# Side-chain preferences at a minibinder interface with a Planctomycetota protein

The surface covered by the binder was a largely helical face of a nucleic acid-binding protein from Planctomycetota, mixing small and hydrophobic residues with basic side chains. The binder was a 78-residue miniprotein. Every structure and outcome described here was computed, with no affinity measurement behind it.

Target sequence: MIFVDTWAWIGMADDTDQYHAAVIKQHRKLLKKNRRYVTTDAVLGELIDYLYDATAEPQARAFIRGLLGKANAGTLQLVHISPEYFQRAWQMRQKYHDKPDISFVDFTSMVVMQDLGIVDVFTGDAHFKKVNLGFRLFP

Starting binder sequence: NNGFASYEEAEKAAAEFLAENPDLAERYREIGDEELRKEFVRNFALTVKYFPEMTMKELRAVARSYLAEGAEKYRKLQ

Co-folded model of the target and the binder:
């Protein structure tokens, strides 16, 4: 399993994103290796906000509906941030108070990854490395 | 934009999908309003554009959701 960060979803959804070609190449490589994708409703929330601001509404709507369809088919694992996950992420925010550039959504992602035993993350952001928890970034 | 060069191309893709999925084709035909059926066609075409790698299982899940939405809107017109 590999966790998919907002950065990677944006790269897939927005063909004007500077990383689009690189993200699509990585996405195809991961699918060829039968990698199962995991993400969260918090990540989807960030993606929804980005796409509705940065792309035409029909494009944003189609991409989000496509992801929800994959989740309903069981080929994308969509994890909801429970009150327990929220509290654990809040504890991490306090622990890493010296790293203000790491978002709370990133901490919720890290909590989900730790709980599910996932070390691989599809992102171009260094935030997952900065916590030194053994996460491996793709690409 | 609607994700295809023309509505005709979008309609052809949807028709091929529905021909392979007769249970969903029935749901599509039960939507008695032409504009609501066209809305399904446009949404389906955009999905295929942005997810060309979707499996038939995934496409059926998305199409079922779009058809349920169209059916609900049609009930409100009656």

One target helix, running through Ala62, Arg65, Gly66 and Lys70, formed the middle of the site, flanked by His27 and Leu31 on another helix and Thr75 in a loop. The binder met it with its third and fourth helices and the loop between them. Each mutant carried one swap and was compared with the best design so far.

## The fourth helix and the loop before it

Changing binder lysine 57 to glutamate left the ranking about the same. In the fourth helix, Lys57 had rested against target Ala73 and hydrogen-bonded to its backbone, whereas glutamate made no lasting contact. That bond appeared dispensable, but the swap was not kept.

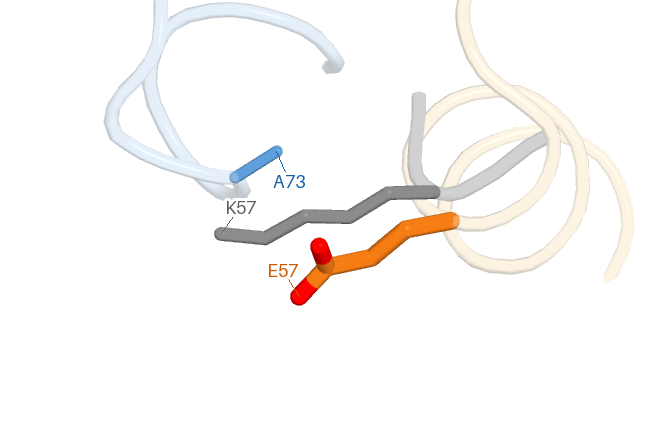
Lysine 57 to glutamate near target Ala73, with the old side chain gray, the new one orange and target residues blue. Only one of the repeated predictions is pictured each time, with dashes for its possible hydrogen bonds; the description keeps to bonds found in a majority of the models.

Shortening neighboring glutamate 58 to aspartate made no appreciable difference to predicted binding. Aspartate preserved the salt bridge to target Lys70 and the hydrogen bond to Thr75, while binder Glu53 traded target His27 and Lys70 for Arg28. Either acid seemed able to serve, and glutamate stayed.

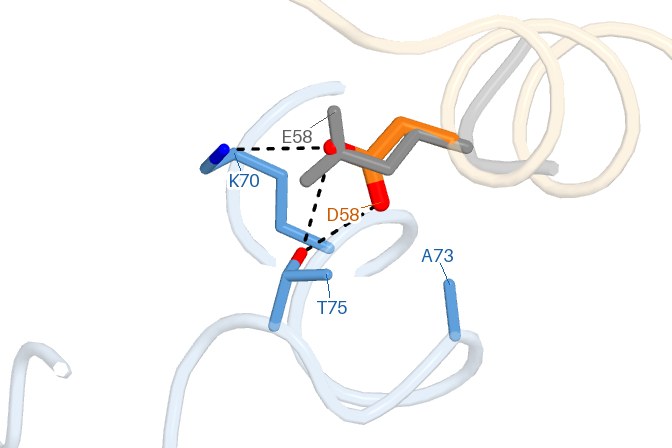
Glutamate 58 to aspartate, with target Lys70, Ala73 and Thr75.

Further along the helix, glutamate 69 to lysine was predicted to weaken binding. Glu69 had formed a salt bridge with target Arg65, and the mutant could not be placed reliably on the target. Charge reversal had probably replaced attraction with repulsion.

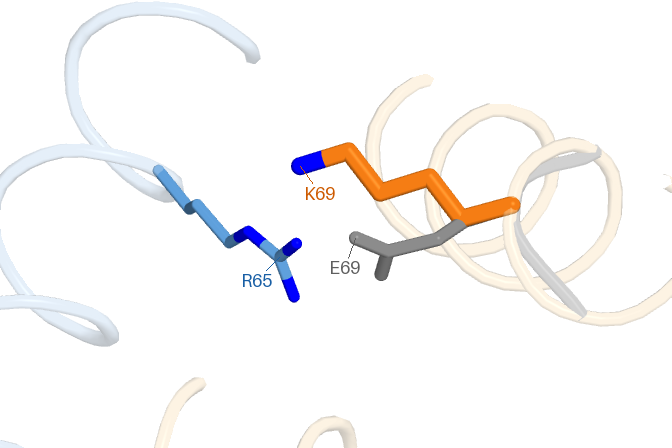
Lysine in place of glutamate 69, overlaid on the earlier design's pose beside target Arg65.

With lysine 57 changed to leucine, the modelled interface neither improved nor deteriorated. Leucine still lay against target Ala73 but could not donate the hydrogen bond, again suggesting that this bond mattered little. Lysine was retained.

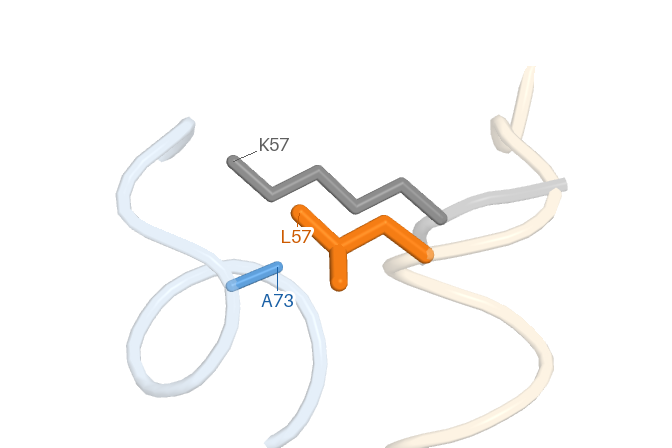
Lysine 57 to leucine beside target Ala73.

In the loop, the glutamate 53 to alanine mutant ranked lower. Glu53 had hydrogen-bonded to target His27, leaned on Leu31 and paired with Lys70. No dependable binding arrangement emerged with alanine, whose methyl group was presumably too small to cover this patch.

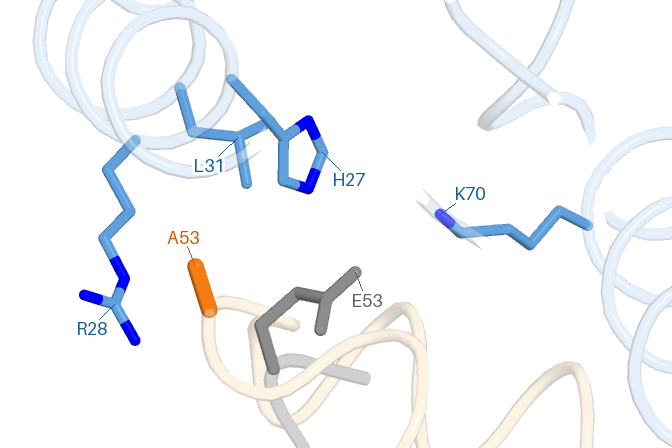
Glutamate 53 to alanine, with target His27, Arg28, Leu31 and Lys70.

Swapping glutamate 69 to arginine was predicted to destabilize the complex. As with lysine, a positive side chain replaced the acidic partner of target Arg65, and the binder's placement became uncertain. Together, these mutants pointed to a preference for negative charge here.

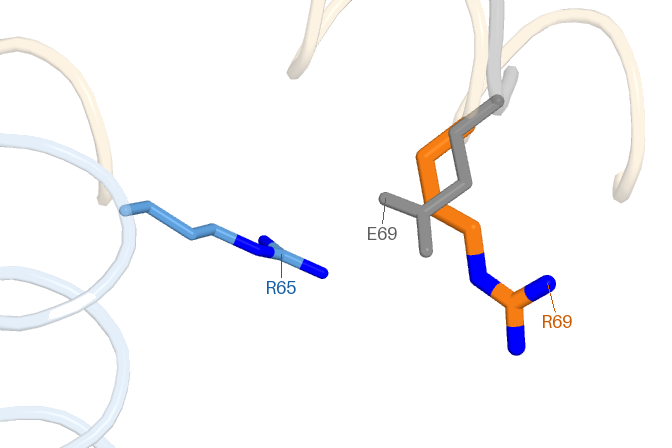
Glutamate 69 to arginine near target Arg65.

Glutamate 53 to leucine was predicted to boost binding greatly, and this mutant became the best design so far. Leucine gave up the hydrogen bond and salt bridge but nestled against target His27, Arg28 and Leu31. Given the alanine result, the gain probably came from nonpolar bulk meeting the histidine ring, the arginine's aliphatic stem and the target leucine, rather than from simply removing charge.

The surrounding interface also shifted. Binder Pro52 reached target Ile24, while Asn43 and Thr47 gained hydrogen bonds to target Arg61 and the Ala62 backbone, respectively. Binder Leu46 and Val62 loosened their hold on the central helix.

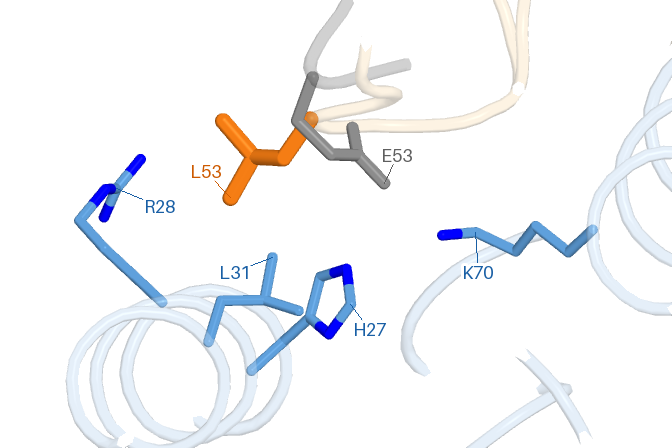
Glutamate 53 to leucine, with target His27, Arg28, Leu31 and Lys70.

## The third helix and the binder's periphery

On this Leu53 background, tyrosine 50 to leucine made the modelled interface deteriorate sharply. Tyr50, in the third helix, had lain against target Gln59, and leucine touched Ala62 and Phe63 as well. However, binder Pro52, Leu53 and Met54 lost their respective contacts with target Ile24, His27 and Gly66. The aromatic ring may therefore have helped to position the adjoining loop.

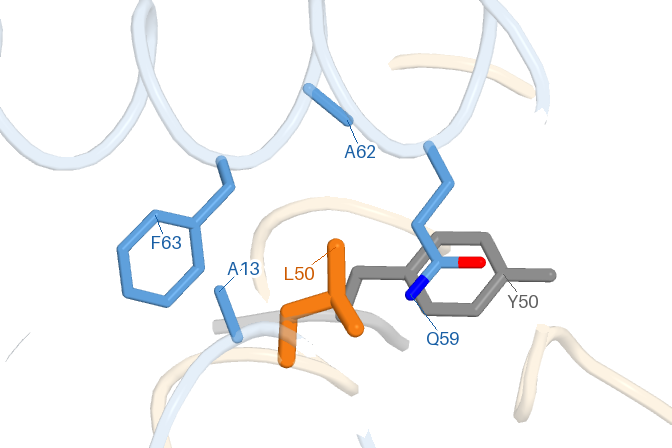
Tyrosine 50 to leucine, with target Ala13, Gln59, Ala62 and Phe63.

The binder's alanine 13 to leucine swap left predicted binding essentially unchanged and was not adopted. Neither side chain at this first-helix position made sustained contact with the target, so the added bulk had no evident partner there.

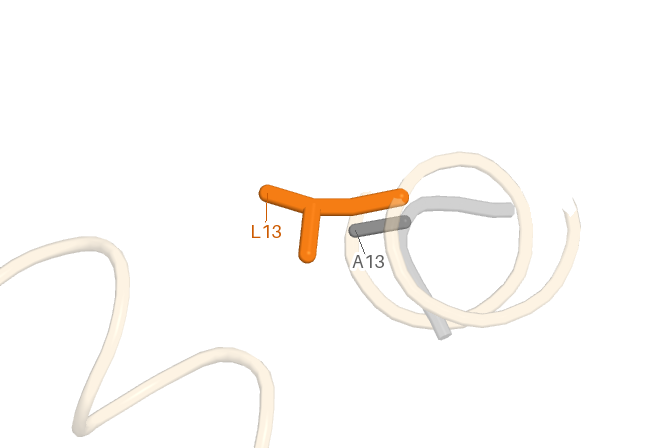
Binder alanine 13 to leucine, with no target residue close enough to be drawn.

## Around target Thr75 and the central helix

The modelled interface improved with threonine 55 to isoleucine, which joined Leu53 in the best design so far. Thr55, in the loop, had no persistent target contact, and isoleucine only grazed target Thr75, although binder Pro52 gained a contact with target His27. So little direct contact hardly explained the gain, which may have come from a better-seated loop.

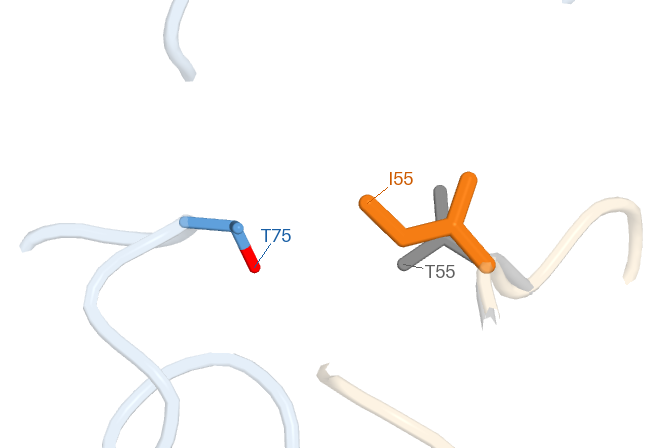
Threonine 55 to isoleucine near target Thr75.

Replacing binder serine 65 with arginine was predicted to diminish binding severely. The serine, in the fourth helix, had hydrogen-bonded to the target's Arg65. The incoming arginine scarcely touched that residue, and binder Pro52 lost target His27. A long, positive side chain was probably ill suited to sit beside another arginine.

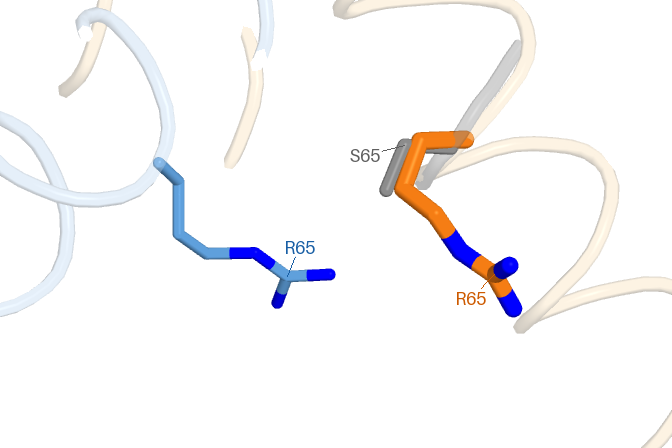
Binder serine 65 to arginine beside target Arg65.

The lysine 57 to methionine mutant ranked lower. Methionine touched target Ala73 and Thr75 but lacked the hydrogen bond to the Ala73 backbone, and binder Pro52 again parted from target His27. Glutamate and leucine had shed the same bond without penalty, albeit before the loop swaps, so its loss alone was not a sufficient explanation.

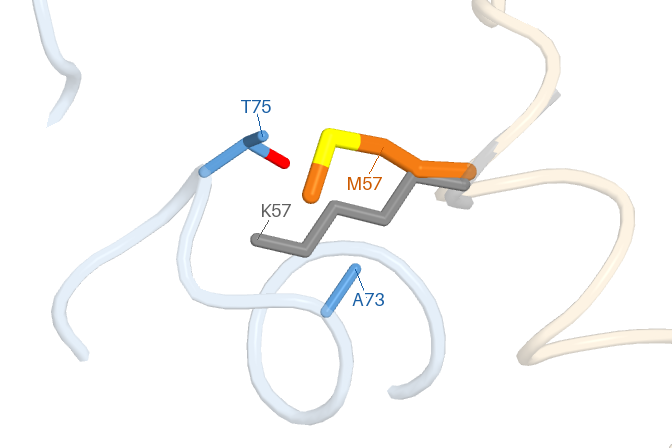
Lysine 57 to methionine, with target Ala73 and Thr75.

Glutamate 58 to asparagine was predicted to destabilize the complex markedly. Glu58 had engaged target Lys70 and Thr75, whereas the mutant yielded no trustworthy model of the complex. Aspartate, nearly the same size as asparagine, had been tolerated in the starting design, which implicated the lost charge more than the shorter reach.

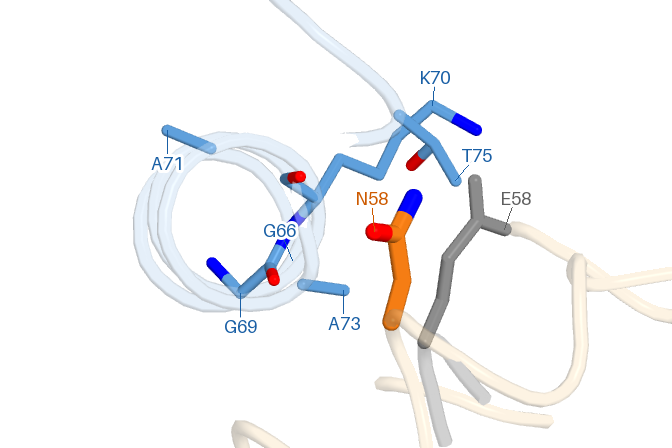
Asparagine in place of glutamate 58, overlaid on the earlier design's pose near target Lys70, Ala73 and Thr75.

## Along the target helix from Pro58 to Lys70

Changing asparagine 43 to tryptophan, in the third helix, was predicted to weaken binding greatly. Asn43 by then only brushed target Arg61, yet with tryptophan the binder's position could not be established. The large indole may have been hard to accommodate at this edge.

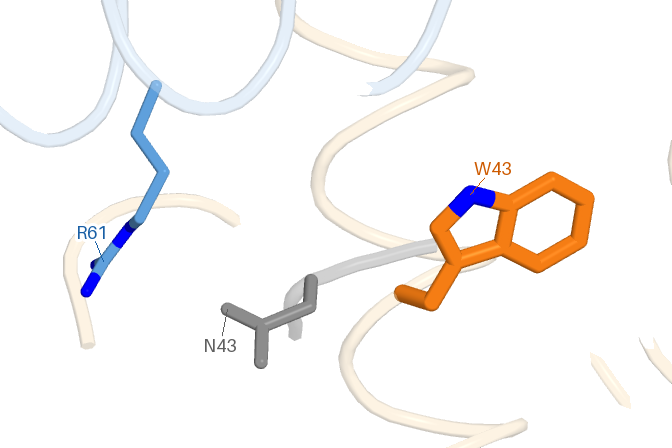
Asparagine 43 to tryptophan near target Arg61.

With tyrosine 66 changed to tryptophan, the modelled interface deteriorated substantially. Both rings lay against target Arg65, but binder Thr47 and Tyr50 lost their contacts with target Ala62, while Val62 gained one with target Gly66. The larger ring in the fourth helix seemed to displace the third from its seat.

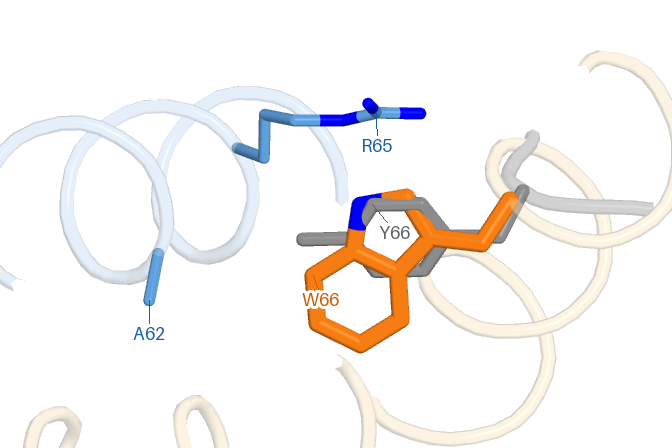
Tyrosine 66 to tryptophan, with target Ala62 and Arg65.

Asparagine 43 to proline ranked far lower. A glancing contact with target Arg61 gave way to an equally faint one with Ala62. Binder Leu46 settled against target Pro58, but Tyr50 and Ala61 lost target Ala62 and Ala73, respectively. Proline lacks a backbone amide hydrogen and may have distorted the helix.

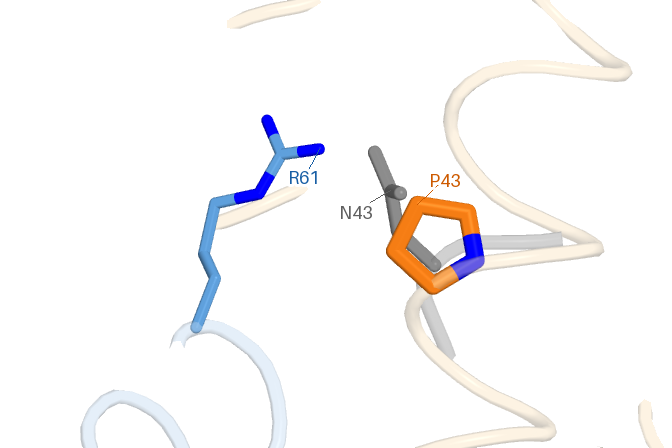
Asparagine 43 to proline near target Arg61.

One helical turn away, leucine 46 to asparagine was predicted to diminish binding. Both residues only skimmed target Pro58 and Ala62, so the contacts did not account for the result. Leucine's greater hydrophobicity or helix propensity may have mattered.

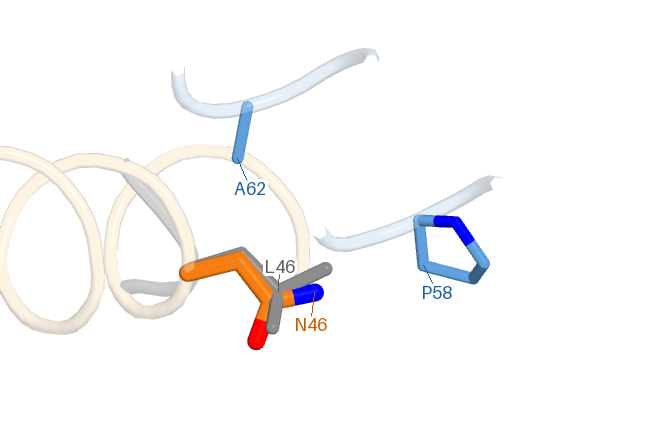
Leucine 46 to asparagine, with target Pro58 and Ala62.

In the loop, phenylalanine 51 to tyrosine was predicted to weaken binding sharply. Phe51 had sat among target Phe63, Gly66, Leu67 and Lys70. Tyrosine kept these contacts and reached Trp9, while binder Met54 gained target Lys70. Despite the extra contact, burying a hydroxyl without a hydrogen-bond partner was probably costly in this largely nonpolar pocket.

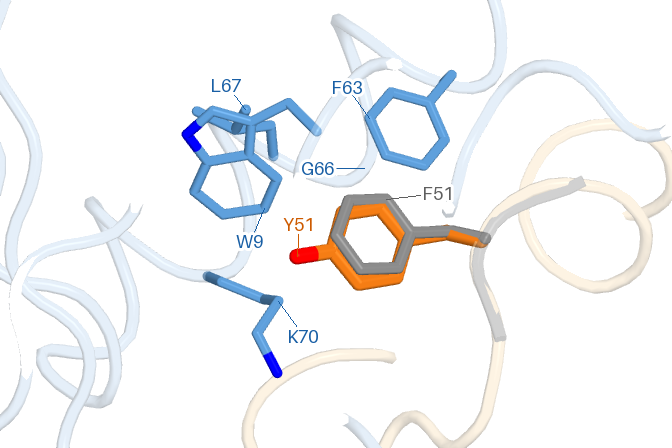
Phenylalanine 51 to tyrosine, with target Trp9, Phe63, Gly66, Leu67 and Lys70.

## The interface as a whole

The best design overall combined glutamate 53 to leucine with threonine 55 to isoleucine. It ranked far higher than the start, and its interface was predicted with confidence.

Final binder sequence: NNGFASYEEAEKAAAEFLAENPDLAERYREIGDEELRKEFVRNFALTVKYFPLMIMKELRAVARSYLAEGAEKYRKLQ

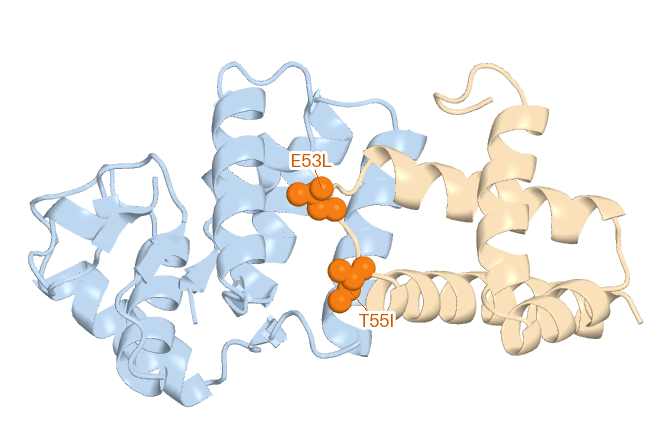
The final complex, with the target pale blue, the binder pale orange and the side chains that differ from the start shown as orange spheres.

The predictions favored a nonpolar binder loop, with phenylalanine at 51 against target Phe63 and Leu67, leucine at 53 across His27, Arg28 and Leu31, and isoleucine at 55. Between these, Pro52 and Met54 covered target Ile24 and Gly66, though neither was varied. In the flanking helices, tyrosine was preferred at 50 and 66, leucine at 46 and asparagine at 43. The target's basic residues were best met by an acid at binder position 58, facing Lys70, and by glutamate at 69 and a small, polar serine at 65, both facing Arg65. Position 57 was more permissive, although nothing tried there surpassed lysine.

The models argued against positive charge opposite target Arg65, a neutral amide at binder position 58, alanine at 53 and a ring hydroxyl at 51. They also disfavored tryptophan at 43 or 66, proline at 43, asparagine at 46, leucine at 50 and methionine at 57. Touching more target residues did not in itself improve predicted binding, which appeared to depend on matching the local chemistry while leaving the loop and helices well seated.